The target is a MIP18 family-like domain-containing protein from Gemmatimonadota.

Target sequence: MTVTEKDIRDALKSVEDPELNLDLVVLGLIYDIEVNGADVHVVMSLTSPMCPVGDQLVREAKRAISEVDGVERCEVDLTFDPPWTPERIAPLIRSSLGL

Starting nanobody sequence: EVQLVESGGGLVQPGGSLRLSCAASGFTFRGNDIIHWVRRAPGKGEELVARLIIYFGATYYADSVKGRFTISADISKNTAYLQMNSLRVEDTAVYYCARNTLESVVETLRPIPDHWGQGTLVTVSS

The two are predicted to dock like this:
Amino acid sequence: MTVTEKDIRDALKSVEDPELNLDLVVLGLIYDIEVNGADVHVVMSLTSPMCPVGDQLVREAKRAISEVDGVERCEVDLTFDPPWTPERIAPLIRSSLGL
Amino acid sequence: EVQLVESGGGLVQPGGSLRLSCAASGFTFRGNDIIHWVRRAPGKGEELVARLIIYFGATYYADSVKGRFTISADISKNTAYLQMNSLRVEDTAVYYCARNTLESVVETLRPIPDHWGQGTLVTVSS
């Protein structure tokens, strides 16, 4: 029952941006994952501060992380510093898109 | 039924301009759509002319058309466009509108179209 960063990253792949139909990990929206035993802290962003589904995405991320075996506490912080850019998209995907 | 219908082709003199339209029906263009304009001329095969990733506004143009052609989309009209300026005889071709999605690129690692229009003929001649 050891929670790893990989377990958290894998869980977050189930959460997708509804405009792009790409998951938070592929989009590079997950800025940091910190795992301390059963406590998980994630820092994430959105493609825009004006994203109308931002609150929903944060709630879905919290739910996905909380469902990982061994997680007892979860914090998800939203930041726009630095602002997200398409350069954060996963390298193979960004390259295939010519971004 | 998903369809892409091109229009705006025709006969034009060298140096002239045309705007091609690509109207979608059976689905709505969204930010996750990637729009392609591809042309087929005798002796040259298929050439990717322009590509647009709608959400990012990111464009690609073939070197042969850079500075002369502009791809765009109007989501409210469910239509994509190719503005063709300073036309040359070498631009004579059937022009096709085509589409795929960002998630299809995640799956295949290639921006390969999954839907194509029937094409519209552009003839550049004196």
């Amino acid at each position: 029952m050891t929670v790893t960063e990989k377990d958290i990253r894998d869980a977050l792949k189930s959460v997708e941006d509804p405009e792009l139909n790409l998951d938070l990990v592929v989009l590079g929206l997950i800025y940091d994952i910190e795992v301390n035993g059963a406590d998980v802290h994630v820092v994430m962003s959105l493609t825009s501060p004006m994203c109308p589904v931002g609150d929903q995405l944060v709630r879905e991320a919290k739910r996905a992380i909380s469902e990982v075996d061994g997680v007892e506490r979860c914090e998800v912080d939203l930041t726009f510093d630095p602002p997200w850019t398409p350069e954060r998209i996963a390298p193979l995907i960004r390259s295939s898109l010519g971004l | 039924e998903v369809q892409l219908v091109e229009s705006g082709g025709g006969l034009v003199q060298p140096g002239g301009s045309l705007r091609l339209s690509c109207a979608a029906s059976g689905f709505t263009f969204r930010g996750n759509d990637i729009i392609h304009w591809v042309r087929r001329a005798p002796g040259k095969g298929e050439e990717l002319v322009a590509r647009l990733i709608i959400y990012f506004g990111a464009t690609y143009y073939a070197d042969s058309v850079k500075g002369r052609f502009t791809i765009s989309a109007d989501i409210s009209k469910n239509t994509a466009y190719l503005q063709m300026n300073s036309l040359r005889v070498e631009d004579t071709a059937v022009y096709y509108c085509a589409r795929n999605t960002l998630e299809s690129v995640v799956e295949t690692l290639r921006p390969i179209p999954d839907h194509w229009g029937q094409g519209t003929l552009v003839t550049v001649s004196s």

All structures and outcomes here were predicted by a model rather than measured, and real binding may differ.

## Variant 1: Y55F, E103A, R110L

The binder's Y55, in CDR2, packed against target L20 and T47 and hydrogen-bonded to T47. In CDR3, E103 hydrogen-bonded to target N21, while R110 had no steady partner. Together, the three substitutions were expected to help, and the variant became the incumbent, the design to build on and beat.

F55 lay against target E19 and L20, A103 only grazed N21 and L22, and L110 made no lasting contact. Neither hydrogen bond appeared essential, though no single substitution could be credited.

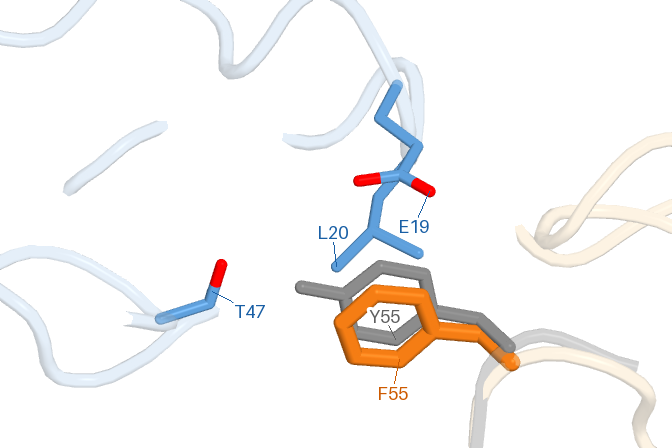
Y55F, with the old side chain in gray, the new one in orange and target E19, L20 and T47 in blue. Only one of the repeated predictions is pictured each time, with dashes for its possible hydrogen bonds; the text follows the consensus of the predictions, so the two can differ.

## Variant 2: F56W

F56, in CDR2, nestled among target P86, I89 and L99. Tryptophan was expected to hurt badly. The binder could no longer be placed reliably, suggesting that the larger ring did not fit this hydrophobic patch.

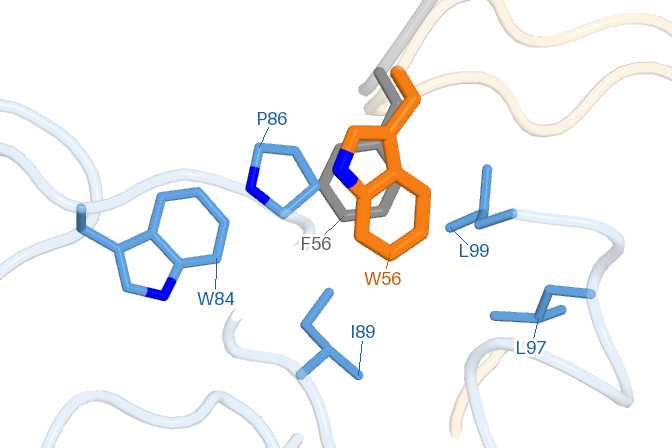
F56W beside target W84, P86, I89, L97 and L99.

## Variant 3: R30I

In CDR1, R30 hydrogen-bonded to target N21 and the backbone of P18. Replacing it with isoleucine was expected to hurt. I30 merely brushed target E19, probably because a short hydrocarbon side chain lacks arginine's reach and hydrogen-bond donors.

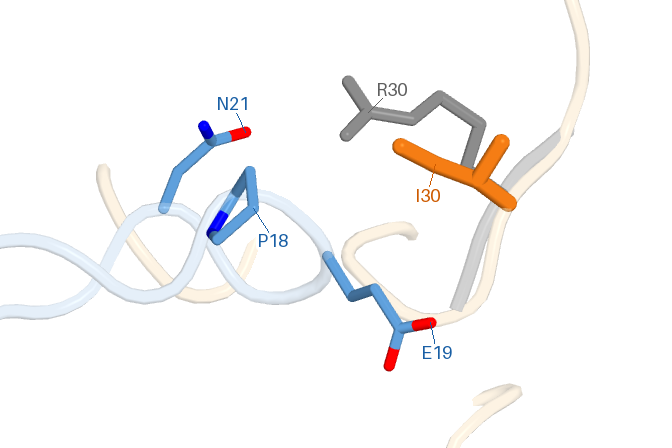
R30I near target P18, E19 and N21.

## Variant 4: V105I, L109G, P111I

In CDR3, V105 rested on target S96 and L97, and P111 grazed S96. Binder L109 packed against target L92 and formed a backbone hydrogen bond to S96. The combination was expected to hurt severely, and it gave no dependable binding geometry. Crowding, lost packing or an altered loop shape could each have contributed.

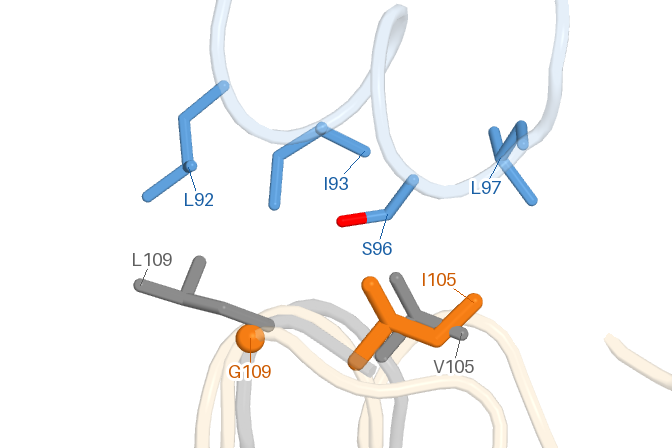
V105I and L109G with target L92, I93, S96 and L97.

## Variant 5: R51I

R51, in CDR2, made only glancing contact with target L97. Isoleucine here was expected to hurt greatly. The binder's placement became uncertain, which so light a contact did not explain; perhaps the arginine supported the binder's own loops.

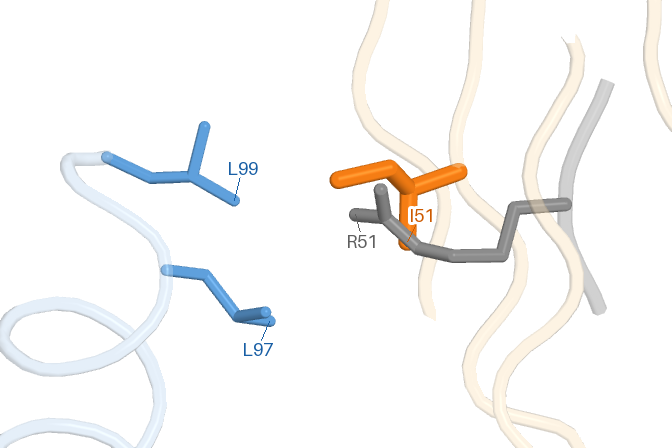
R51I near target L97 and L99.

## Variant 6: V106D

V106, in CDR3, sat against target L22 and I93. The change to aspartate was expected to hurt badly. No convincing complex emerged, plausibly because burying a charge against hydrocarbon side chains strips away its water without supplying a polar partner.

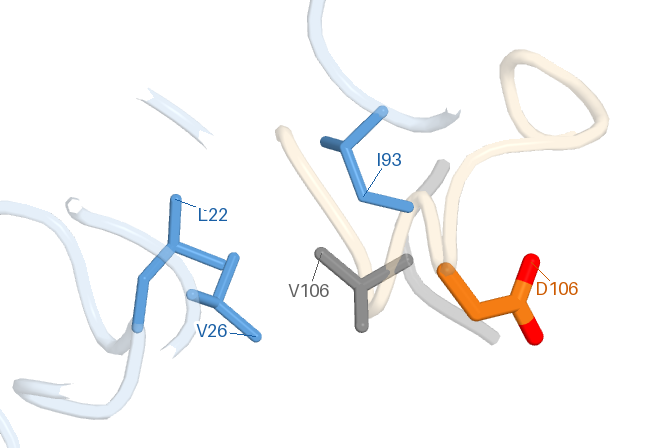
V106D laid onto the incumbent's pose, with target L22, V26 and I93.

## Variant 7: A58I, A103G

A58 in CDR2 lightly touched target L99, as A103 in CDR3 did target N21 and L22. This pair of substitutions was expected to hurt severely, leaving the interface unresolved. Isoleucine may have been too bulky, or glycine may have loosened CDR3, but the effects could not be separated.

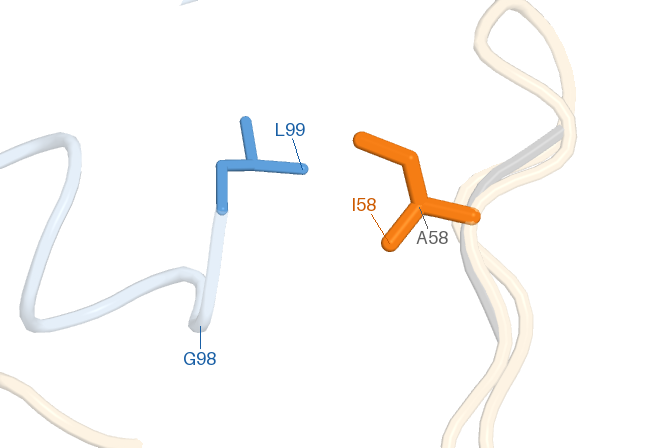
A58I laid onto the incumbent's pose, near target G98 and L99.

## Variant 8: N32H, F56M, V105D

N32, in CDR1, packed against target L20 and hydrogen-bonded to N21. Binder F56 met target P86, I89 and L99, and V105 met target S96 and L97. Changing all three was expected to hurt greatly, and no trustworthy pose remained. A charge beside target L97 was one possible cause, alongside the loss of the aromatic ring and the asparagine.

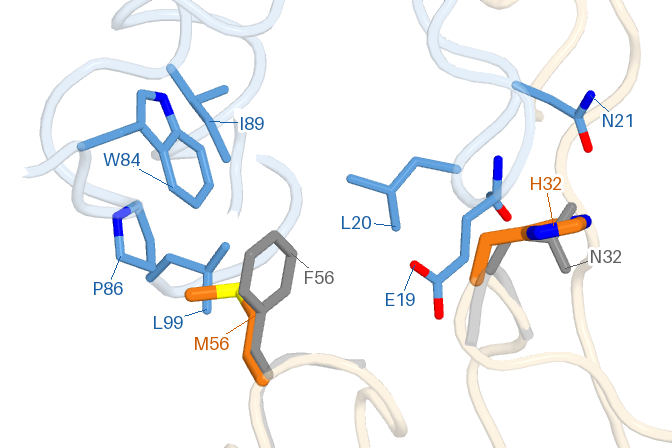
F56M and N32H laid onto the incumbent's pose, with target residues including L20, N21, P86, I89 and L99.

## Variant 9: F56L, V105I

These substitutions replaced F56, which touched target P86, I89 and L99, and V105, which touched target S96 and L97. They were expected to hurt badly. The binder found no reliable position although both side chains stayed hydrophobic, suggesting that shape mattered at one or both sites.

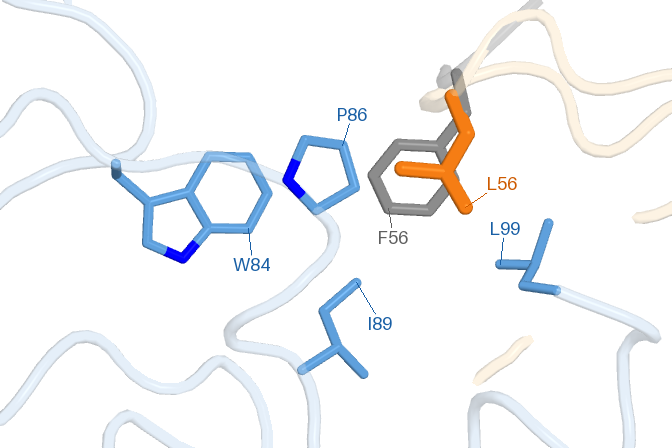
F56L beside target W84, P86, I89 and L99.

## Variant 10: I53V, V106M

I53 in CDR2 leaned on target L97, and V106 on target L22 and I93. Shortening the first while lengthening the second was expected to hurt severely. The complex became poorly defined, perhaps through a gap at binder position 53, crowding at 106, or both.

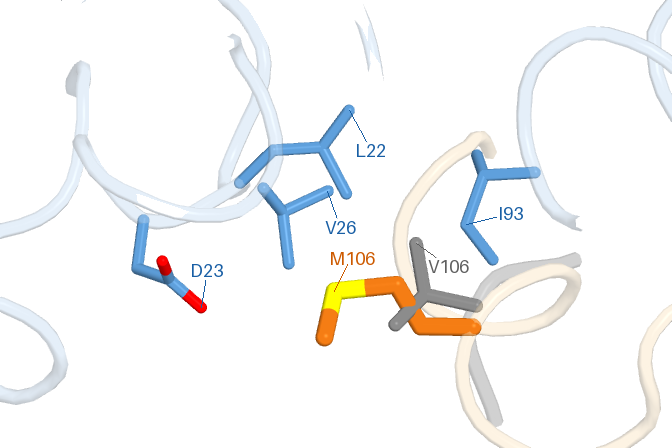
V106M with target L22, D23, V26 and I93.

## Variant 11: N32P, F56M, V106L

This variant altered all three loops: N32 at target L20 and N21, F56 at target P86, I89 and L99, and V106 at target L22 and I93. It was expected to hurt greatly, and its contacts could not be assigned with confidence. Proline restricts the backbone and lacks asparagine's hydrogen-bonding group, but either of the other changes might also have been responsible.

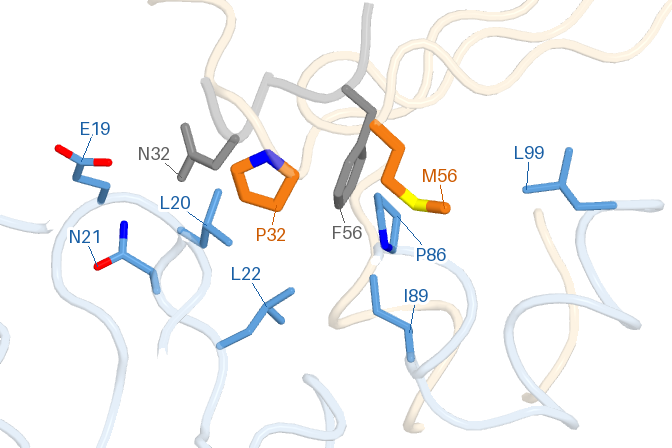
F56M and N32P with target residues including L20, N21, P86, I89 and L99.

## Variant 12: A103E

A103 only skimmed target N21 and L22. Restoring the original glutamate was expected to help, and this variant became the incumbent. E103 again packed against target N21 and hydrogen-bonded to it, a carboxylate being a natural acceptor for an asparagine amide. The first variant had therefore probably gained despite E103A, showing how a favorable combination can hide a costly substitution.

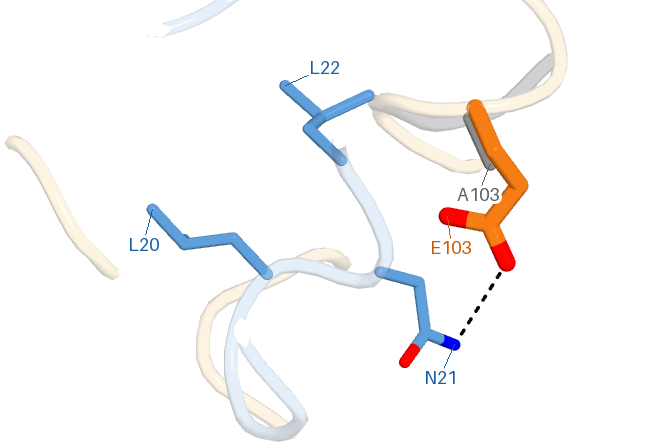
A103E beside target L20, N21 and L22.

## Variant 13: L109G

Binder L109 contacted target L92 and made a backbone hydrogen bond to S96. On its own, glycine was expected to hurt. The hydrogen bond survived but the L92 contact disappeared, implying that the leucine side chain added useful hydrophobic packing.

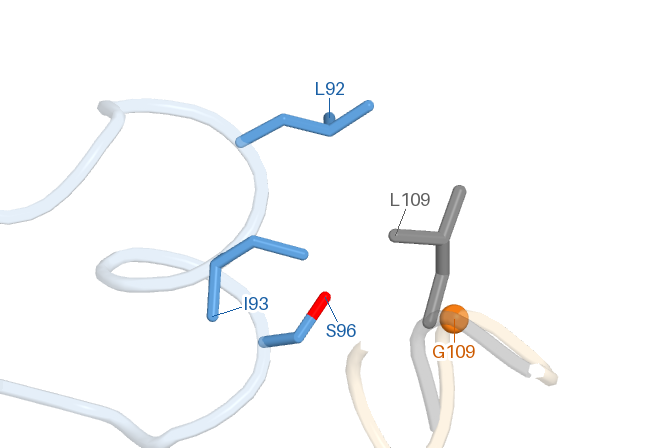
L109G with target L92, I93 and S96.

## Variant 14: E107K, P111L

In CDR3, E107 had no consistent target contact, and P111 just reached target S96. The two substitutions were expected to help, and both entered the incumbent. K107 gained no steady partner, while L111 brushed target S96 and L97. These contacts explained little; altered charge or a less constrained loop may have mattered.

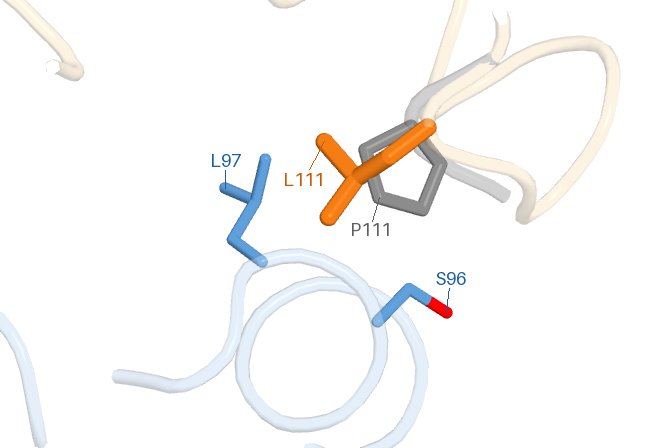
P111L near target S96 and L97.

## Variant 15: F55R, F56H

In the incumbent, F55 covered target E19, L20 and T47, and F56 met target W84, P86, I89 and L99. Replacing both was expected to hurt badly. No credible binding arrangement resulted, probably because polar side chains suited this largely hydrophobic surface poorly, even with target E19 nearby as a possible partner for arginine.

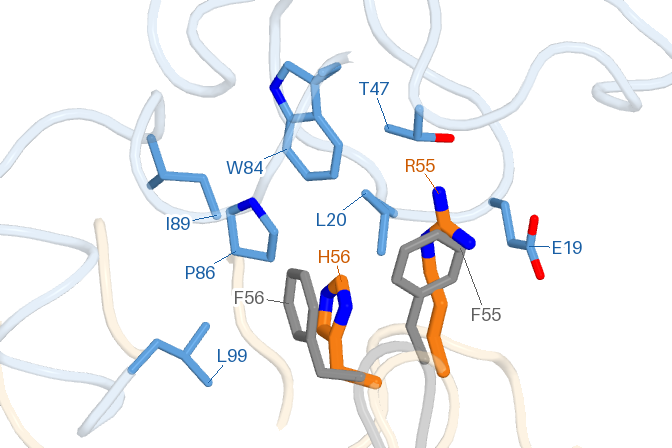
F56H and F55R laid onto the incumbent's pose, with target E19, L20, T47, W84, P86, I89 and L99.

## Variant 16: D33S

D33, in CDR1, made no lasting contact with the target. Serine was expected to help, giving a new incumbent. S33 had no steady target partner either, but binder L111 now packed against target L97. The benefit was presumably indirect, perhaps a small adjustment of the loops once the charge was gone.

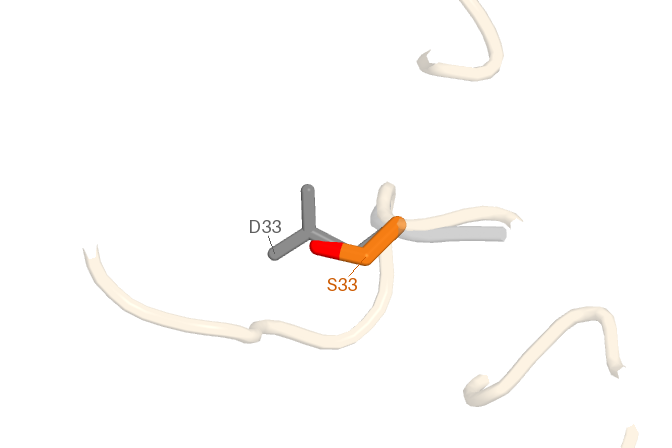
D33S, with no target residue close enough to be drawn.

## Variant 17: V105F

Binder V105 lay against target S96 and L97. Enlarging it to phenylalanine was expected to hurt severely. F105 kept those partners and also reached target I93, but binder L102 lost target L20, and binder L109 lost both its packing with L92 and its backbone hydrogen bond to S96. The ring seemed to gain its contact by displacing the surrounding loop.

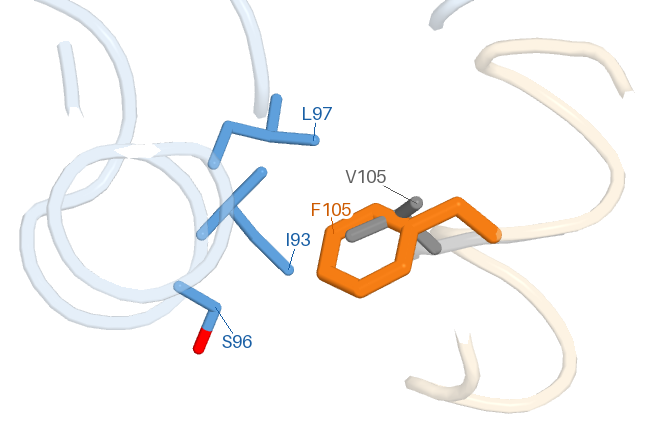
V105F beside target I93, S96 and L97.

## Variant 18: G31L

G31, in CDR1, sat at the edge of contact with target E19 and L20. A leucine was expected to hurt. L31 packed against target E19, but binder F55 lost that same partner, L102 lost target L20, and E103 lost its hydrogen bond to target N21. The added bulk apparently disturbed more than it contributed.

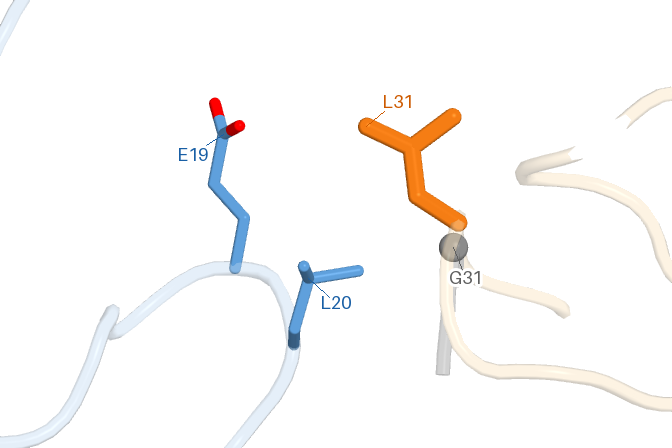
G31L near target E19 and L20.

## Variant 19: E103T

Binder E103 packed against target N21 and hydrogen-bonded to it. Threonine was expected to hurt greatly, and the binder's position became unreliable. Losing the bond was unlikely to be the whole reason, since an earlier incumbent had held its pose with alanine here. Threonine branches close to the backbone and may have distorted CDR3.

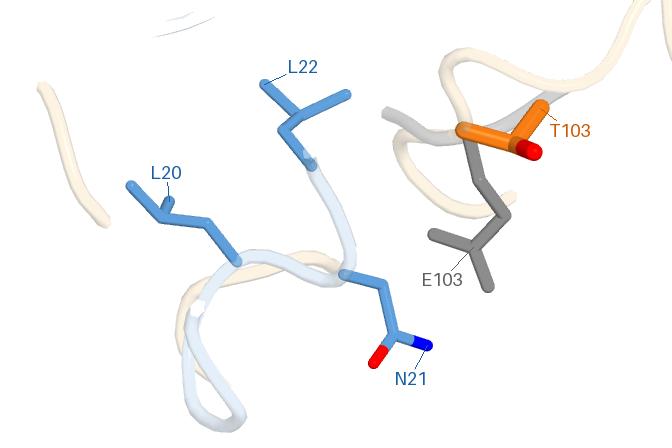
E103T beside target L20, N21 and L22.

## The final design and its lessons

The best design was variant 16, which carried D33S, Y55F, E107K, R110L and P111L. Relative to the start, these substitutions together were expected to help greatly, although the predicted interface was only moderately confident.

Final sequence: EVQLVESGGGLVQPGGSLRLSCAASGFTFRGNSIIHWVRRAPGKGEELVARLIIFFGATYYADSVKGRFTISADISKNTAYLQMNSLRVEDTAVYYCARNTLESVVKTLLLIPDHWGQGTLVTVSS

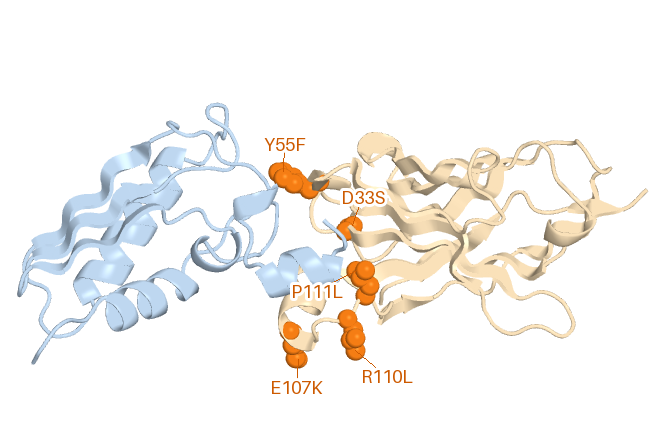
The whole final complex, with the target in pale blue, the binder in pale orange and side chains that differ from the start as orange spheres.

The predictions favored a closely fitted hydrophobic core. In CDR2, that meant I53 against target L97, F55 against target E19, L20 and T47, and F56 among target P86, I89 and L99. In CDR3, it meant compact valines, V105 on target S96 and L97 and V106 on target L22 and I93. Leucines flanked them: L102 across target L20, L22 and L97, L109 on target L92, and L111 on target S96 and L97. L102 was never varied, and F55 and L111 arrived with other substitutions, so their individual value remained uncertain.

Around that core, the predictions favored long polar side chains able to form hydrogen bonds: R30 to the backbone of target P18 and E19, and E103 to target N21. Binder N32 on target L20 and the backbone bond from L109 to target S96 completed the interface. Residues with little direct contact also counted, with binder G31, S33 and R51 each preferred to the alternative tried.

The changes to avoid in the binder, by these predictions, were extra bulk at 31, 56 or 105, a negative charge at 106, threonine at 103, isoleucine in place of R30 or R51, and removal of the L109 side chain. Every variant that altered F56, V105 or V106 was expected to hurt greatly, so the predictions favored keeping those three intact and refining the positions around them.